# Antibody Fv variants against a protein adenylyltransferase

The target is a protein adenylyltransferase, or possibly one domain of it: MYVIETLRRHGKEIRERFSVRRMGVFGSYARGDQREGSDVDILVEFDKPTFDNFMDLSIYLKDLLGKEVDLVTPNSLSPYIRPMVEKEVVWCG

The starting design, with heavy and light chains each numbered sequentially, is: VH: QVQLVQSGAEVKKPGASVKVSCKASGYTFGGYRIHWVRQAPGQGLEWVGWIKLDSIYIFYAQKFRGRVTMTRDTSISTAYMELSRLRSDDTAVYYCARLLSSSVYRALAYWGRGTLVTVSS VL: QAVLTQPPSVSGAPGQRVTISCTGSSSNTEAFALVHWYQQLPGTAPKLLIYGNNKRPSGVPDRFSGSKSGTSASLAITGLQAEDEADYYCQSNDDFFNSTVFGGGTQLTVL

All structures and binding effects here are computed predictions, not measurements.

## Light F97->R

There is reason to expect that light F97->R makes binding neither stronger nor weaker. In the starting design, this CDR-L3 phenylalanine rests against target F51 and F54, whereas the arginine only grazes target S76. Light D95 comes to lie against target F54, and heavy Y57 gains a hydrogen bond to the backbone of target G27, which may offset the lost aromatic packing. The starting design remains the working design.

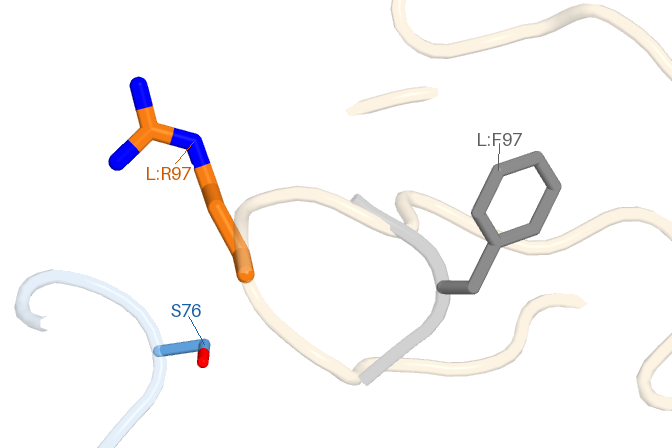
Light F97->R near target S76, with the old binder laid onto the new pose, the old side chain in gray, the new one in orange and the target in blue. Each close-up shows one of several predicted models, with close polar atoms joined by dashes; the text follows the consensus of the predictions, so the two can differ.

## Light F97->I

Light F97->I is classed as neutral for predicted affinity and is not kept. Isoleucine preserves the hydrophobic contact with target F51 and F54. Elsewhere, light F96 loses touch with target T73, and heavy D54 approaches the like charge of target D41. Since both isoleucine and arginine are tolerated, light position 97 does not appear to need an aromatic ring.

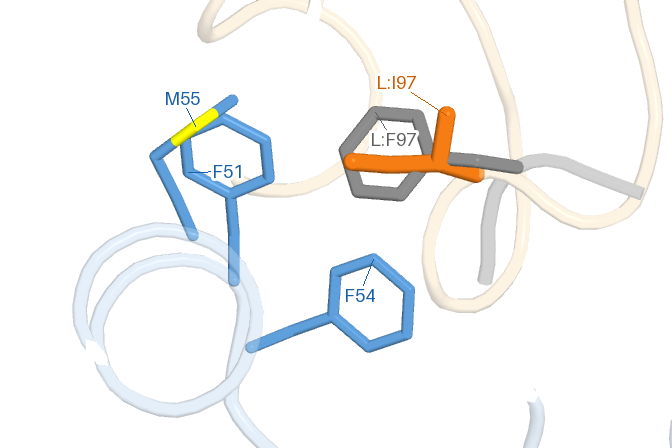
Light F97->I beside target F51, F54 and M55.

## Heavy S55->E

Heavy S55->E leaves computed affinity about where it is. The CDR-H2 serine hardly reaches target D41. Glutamate lies against target G27 and S28, hydrogen bonds to the side chain and backbone of S28, and forms a salt bridge with target R31, while the heavy I58 backbone bonds to target S78. However, the new carboxylate also sits near target D41, and repulsion there may cancel the gains. Serine stays.

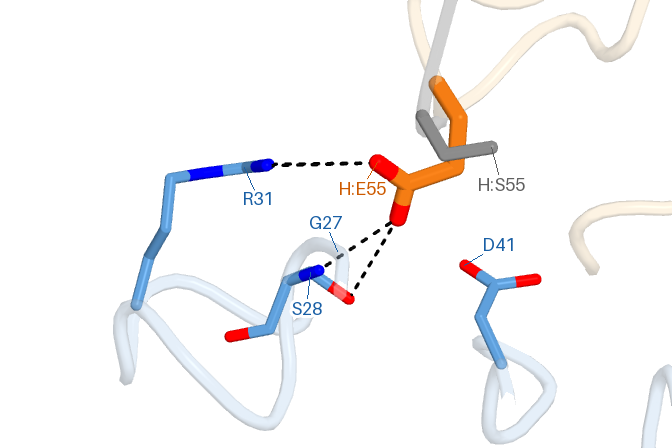
Heavy S55->E with target G27, S28, R31 and D41.

## Heavy Y57->T / light N98->L

Under heavy Y57->T / light N98->L, modelled binding is essentially unaffected. In CDR-H2, the tyrosine covers target V72, L77 and I81, while threonine meets F26 and I81. In CDR-L3, leucine gives up the asparagine's hydrogen bond to target S76 but packs against V72, S76 and L77. One chain thus takes over nonpolar surface that the other vacates, which could explain the even result. Neither mutation is kept.

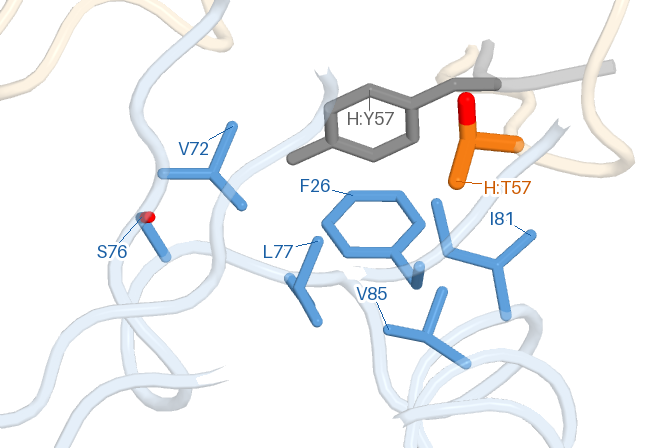
Heavy Y57->T among target F26, V72, L77 and I81.

## Heavy R33->G / heavy I56->L

Following heavy R33->G / heavy I56->L, predicted binding is greatly reduced, and the pair is dropped. Heavy R33 in CDR-H1 forms a salt bridge with target D70, while heavy I56 in CDR-H2 only brushes target I81 and M84. The variant cannot be placed reliably on the target, so its contacts are unknown. Losing the salt bridge seems a likelier cause than the conservative leucine swap, but neither mutation is tested alone.

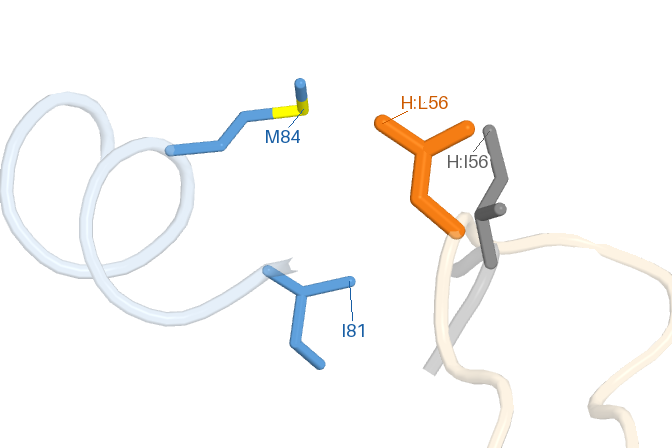
Heavy I56->L near target I81 and M84.

## Heavy R106->L / light F97->I

Heavy R106->L / light F97->I can be expected to make binding weaker. Heavy R106 in CDR-H3 also pairs with target D70, a salt bridge that leucine cannot form. The modelled pose is too uncertain to show whether light I97 still meets target F51 and F54. Because light F97->I alone is neutral, the loss of the arginine is the probable cause. The working design is unchanged.

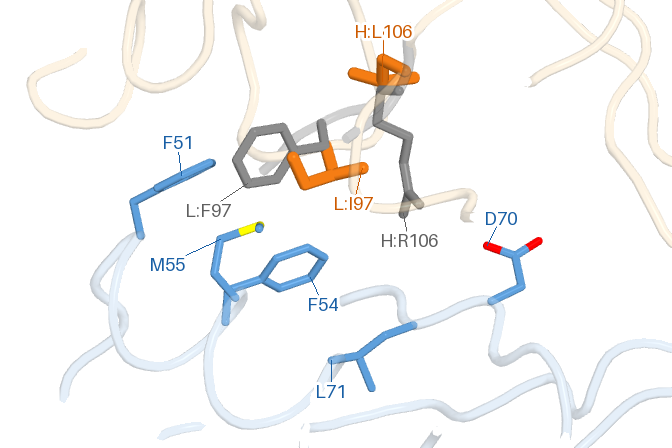
Heavy R106->L and light F97->I with target F51, F54, M55, D70 and L71.

## Heavy Y57->W

The prediction classes heavy Y57->W as affinity-neutral. Tryptophan retains the tyrosine's contacts with target V72 and L77, loses I81, and reaches F26 and D70. The larger ring seems to redistribute packing over this mostly hydrophobic patch without improving the fit, and it is not carried forward.

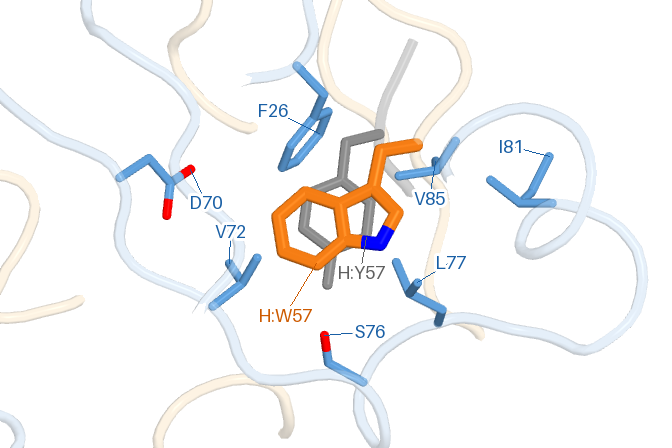
Heavy Y57->W among target F26, D70, V72, L77 and I81.

## Light D95->Y

Light D95->Y improves predicted affinity for the target. The CDR-L3 aspartate makes only glancing contact with target S76, whereas tyrosine settles against target F51, F54 and M55. An aromatic ring plausibly suits this nonpolar surface better than a carboxylate, which is costly to remove from water.

Heavy S101 and S102 also gain hydrogen bonds to target E68, and heavy S102 gains one to target D39. In exchange, heavy D54 loses its bond to target S38, heavy V104 leaves target S58, and light L34 leaves target M55. This variant becomes the working design.

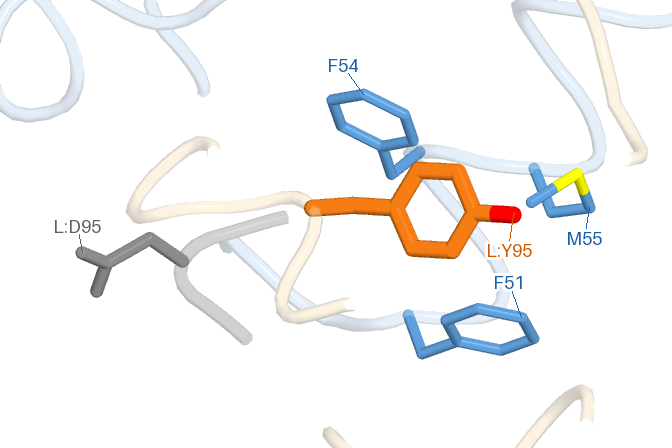
Light D95->Y with target F51, F54 and M55, the old binder laid onto the new pose.

## Heavy F29->V

Under heavy F29->V, computed binding is much the same as for the working design. The CDR-H1 phenylalanine just reaches target R35, and valine makes no consistent contact. Heavy S103 trades its hydrogen bonds with target E68 for one to the backbone of target L71, and light F96 gains a backbone bond with target S76. These shifts appear to balance, and the mutation is set aside.

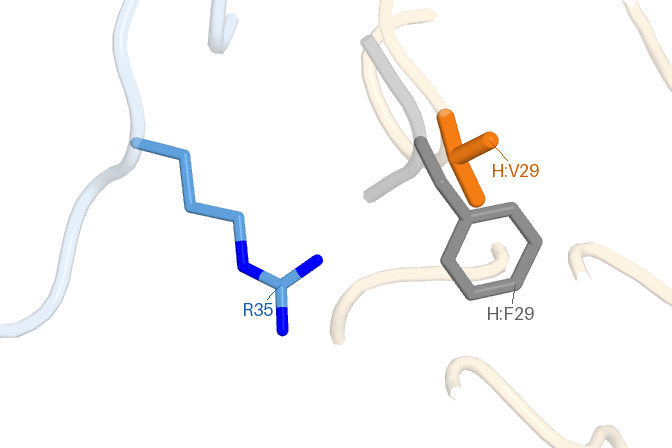
Heavy F29->V near target R35.

## Light F96->V

Following light F96->V, modelled binding is reduced. This CDR-L3 phenylalanine spans target F46, P49, T50, F51, F54 and T73. Valine keeps the backbone hydrogen bond to target T73 but packs only against P49. The short side chain probably leaves much of this pocket empty, and a new contact between light E30 and target T50 does not make up for it. Phenylalanine stays.

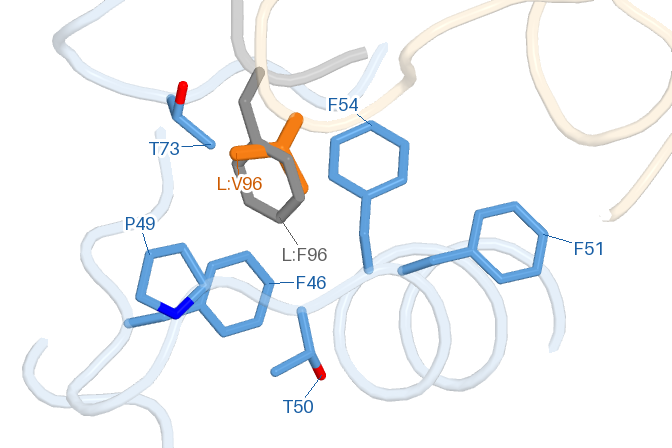
Light F96->V with target F46, P49, T50, F51, F54 and T73.

## Heavy G31->Y

There is reason to expect weaker binding from heavy G31->Y. The CDR-H1 glycine sits at the edge of target D39, and tyrosine spreads along the target loop at E36, G37 and S38. At the same time, the hydrogen bonds linking heavy S101 and S102 to target E68 and D39 disappear. The bulky ring may gain its own contacts at the expense of CDR-H3, and it is not kept.

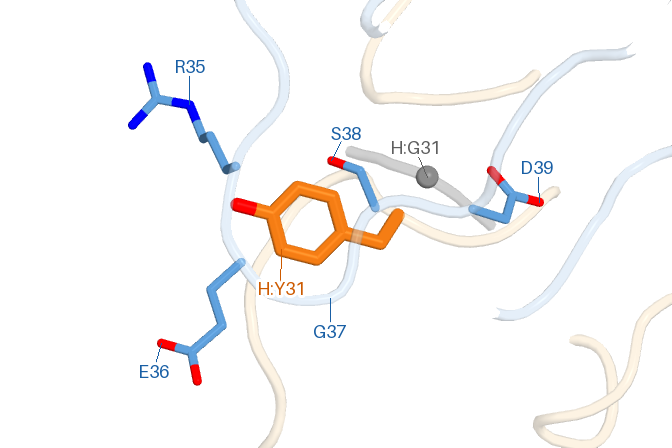
Heavy G31->Y along the target loop from R35 to D39.

## Heavy K52->E

Heavy K52->E is predicted to be strongly affinity-reducing. The CDR-H2 lysine forms salt bridges with target D39, D41 and D70, and with glutamate in its place no dependable bound arrangement emerges. Reversing the charge presumably turns attraction to this acidic cluster into repulsion. As the only mutation in the variant, it accounts for the loss, and the working design keeps lysine.

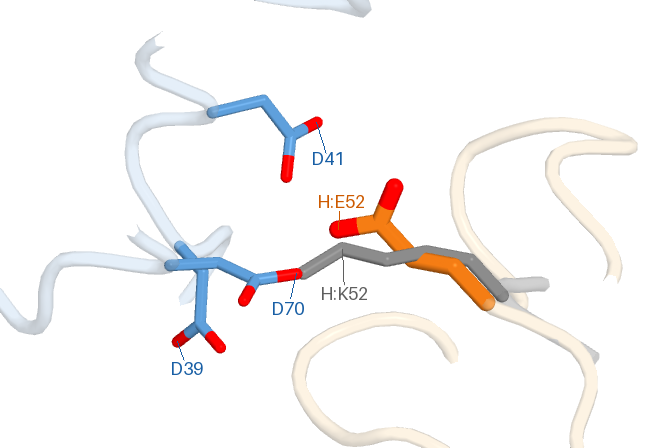
Heavy K52->E with target D39, D41 and D70.

## Heavy G31->S / heavy Y57->L

Heavy G31->S / heavy Y57->L improves computed affinity. Where glycine scarcely meets target D39, serine rests against target S38. Leucine keeps the contact that heavy Y57 makes with target F26 in the working design, but releases target V72 and L77. Heavy F59 picks up target L77, heavy T28 meets target R35, and light N98 loses its packing against target S76.

A small side chain may fit the target loop without the disruption seen with tyrosine, and leucine may leave room for heavy F59. Neither mutation can be credited separately, and both enter the working design.

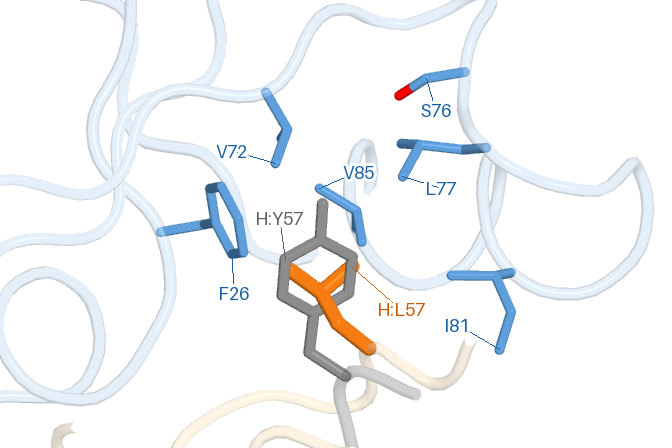
Heavy Y57->L among target F26, V72, L77 and I81.

## Heavy T28->N / light F96->Y

Under heavy T28->N / light F96->Y, predicted binding is worse. In CDR-H1, asparagine keeps the threonine's hydrogen bond to the backbone of target E36 but no longer lies against R35. In CDR-L3, tyrosine abandons the pocket of target F46, P49, T50, F54 and T73 for N75, and neighboring light Y95 loses target M55. The pocket may not accommodate an added hydroxyl, although the heavy mutation could also contribute. Both are dropped.

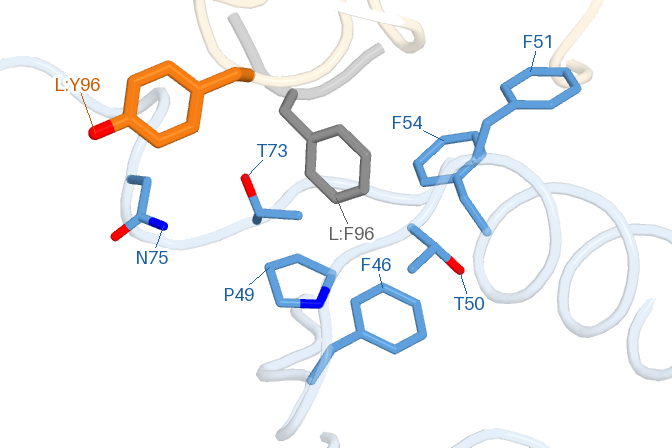
Light F96->Y with target F46, P49, F54, T73 and N75.

## Heavy S31->R / light A33->N

Following heavy S31->R / light A33->N, computed binding is reduced. Arginine exchanges the serine's contact with target S38 for packing and a hydrogen bond at the backbone of G37. In CDR-L1, asparagine touches target F51 as alanine does, but light E30 loses its packing there. Hydrogen bonds from heavy T28 to target E36 and from heavy S103 to target E68 also go. This fits the idea that bulk at heavy position 31 disturbs nearby contacts, though either mutation could be responsible. Neither is kept.

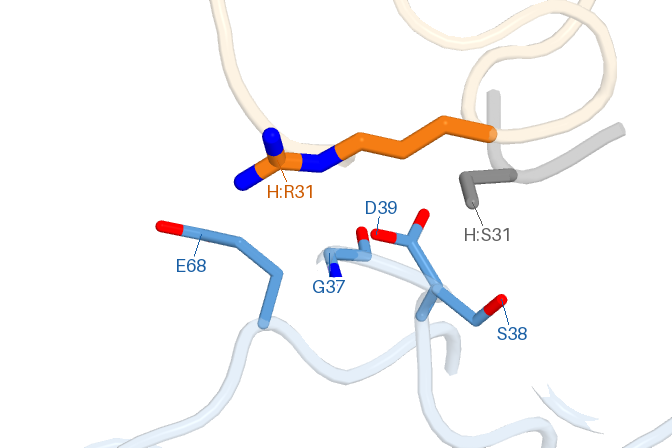
Heavy S31->R near target G37, S38, D39 and E68.

## Heavy I56->W / light E30->N

Heavy I56->W / light E30->N is expected to make binding neither stronger nor weaker. In the working design, heavy I56 lies against target M84 and V85, while tryptophan meets only M84. Light E30 in CDR-L1 packs against target F51 and hydrogen bonds to its backbone, whereas asparagine hardly reaches it. The contacts do not explain why these losses cost so little. The working design stays as it is.

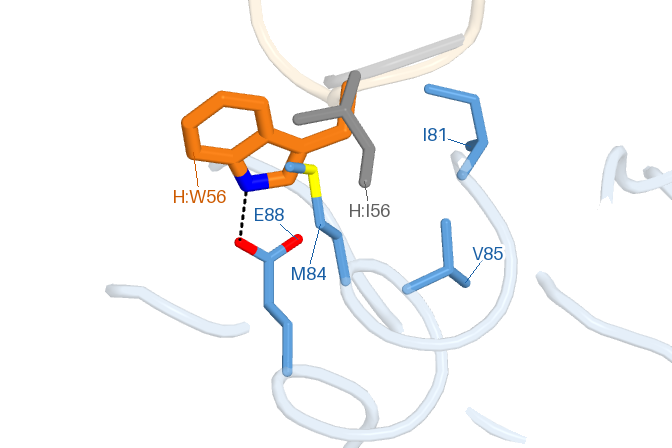
Heavy I56->W beside target I81, M84, V85 and E88.

## Heavy F29->V, with heavy S31 and L57 in place

In this background, heavy F29->V is predicted to be affinity-enhancing. Phenylalanine only skims target R35, but the valine's backbone hydrogen bonds to it, and the backbone of heavy Y32 gains a bond to target D39. Since both gains involve the main chain, the smaller residue may let CDR-H1 settle against the target loop. The same mutation is neutral without heavy G31->S / heavy Y57->L, so its benefit appears to depend on one or both of them. It is carried forward.

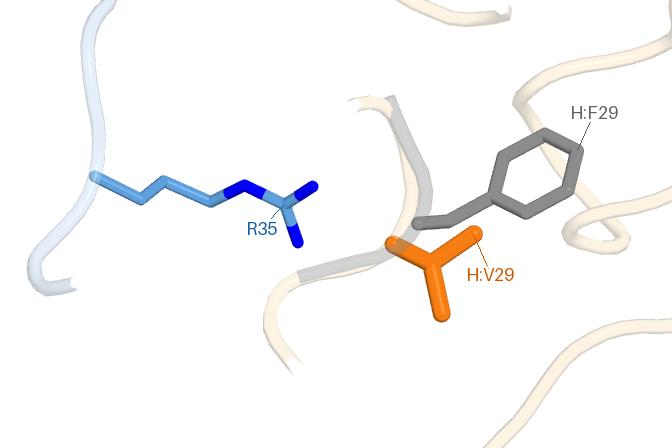
Heavy F29->V beside target R35.

## The final design and what the target favors

The best design overall carries heavy F29->V / heavy G31->S / heavy Y57->L / light D95->Y. It is predicted to bind far better than the starting design, and its interface is modelled with confidence.

Its sequence is: VH: QVQLVQSGAEVKKPGASVKVSCKASGYTVGSYRIHWVRQAPGQGLEWVGWIKLDSILIFYAQKFRGRVTMTRDTSISTAYMELSRLRSDDTAVYYCARLLSSSVYRALAYWGRGTLVTVSS VL: QAVLTQPPSVSGAPGQRVTISCTGSSSNTEAFALVHWYQQLPGTAPKLLIYGNNKRPSGVPDRFSGSKSGTSASLAITGLQAEDEADYYCQSNDYFFNSTVFGGGTQLTVL

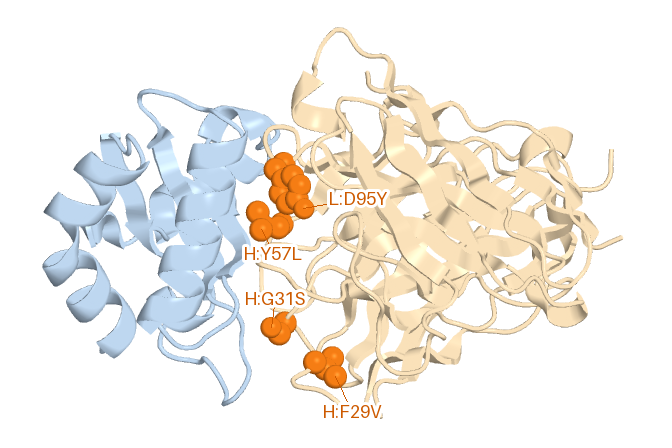
The whole final complex, with the target in pale blue, the binder in pale orange and the side chains that differ from the start as orange spheres.

The predictions favor positive charge facing the target's acidic cluster. Heavy K52 bridges target D39, D41 and D70, while heavy R33 and R106 converge on target D70. The evidence is most direct for the lysine, since each arginine is changed only alongside another mutation.

They also favor aromatic side chains from CDR-L3 on the target's hydrophobic face: tyrosine at light position 95 against target F51, F54 and M55, and phenylalanine at light position 96 in the pocket around target F46, P49 and F54. Along the target loop from R35 to D39, they favor compact CDR-H1 residues, with heavy V29 and S31 allowing hydrogen bonds that involve the backbone. Leucine at heavy position 57 belongs to this favored combination, although that position tolerates varied side chains, as does light position 97.

The changes to avoid, on these predictions, are removing or reversing the positive charges, shrinking light F96, placing a bulky residue at heavy position 31, and probably adding a hydroxyl to light F96. Extra contacts alone do not ensure better predicted binding, and a neutral mutation can be worth retesting once its neighbors have changed.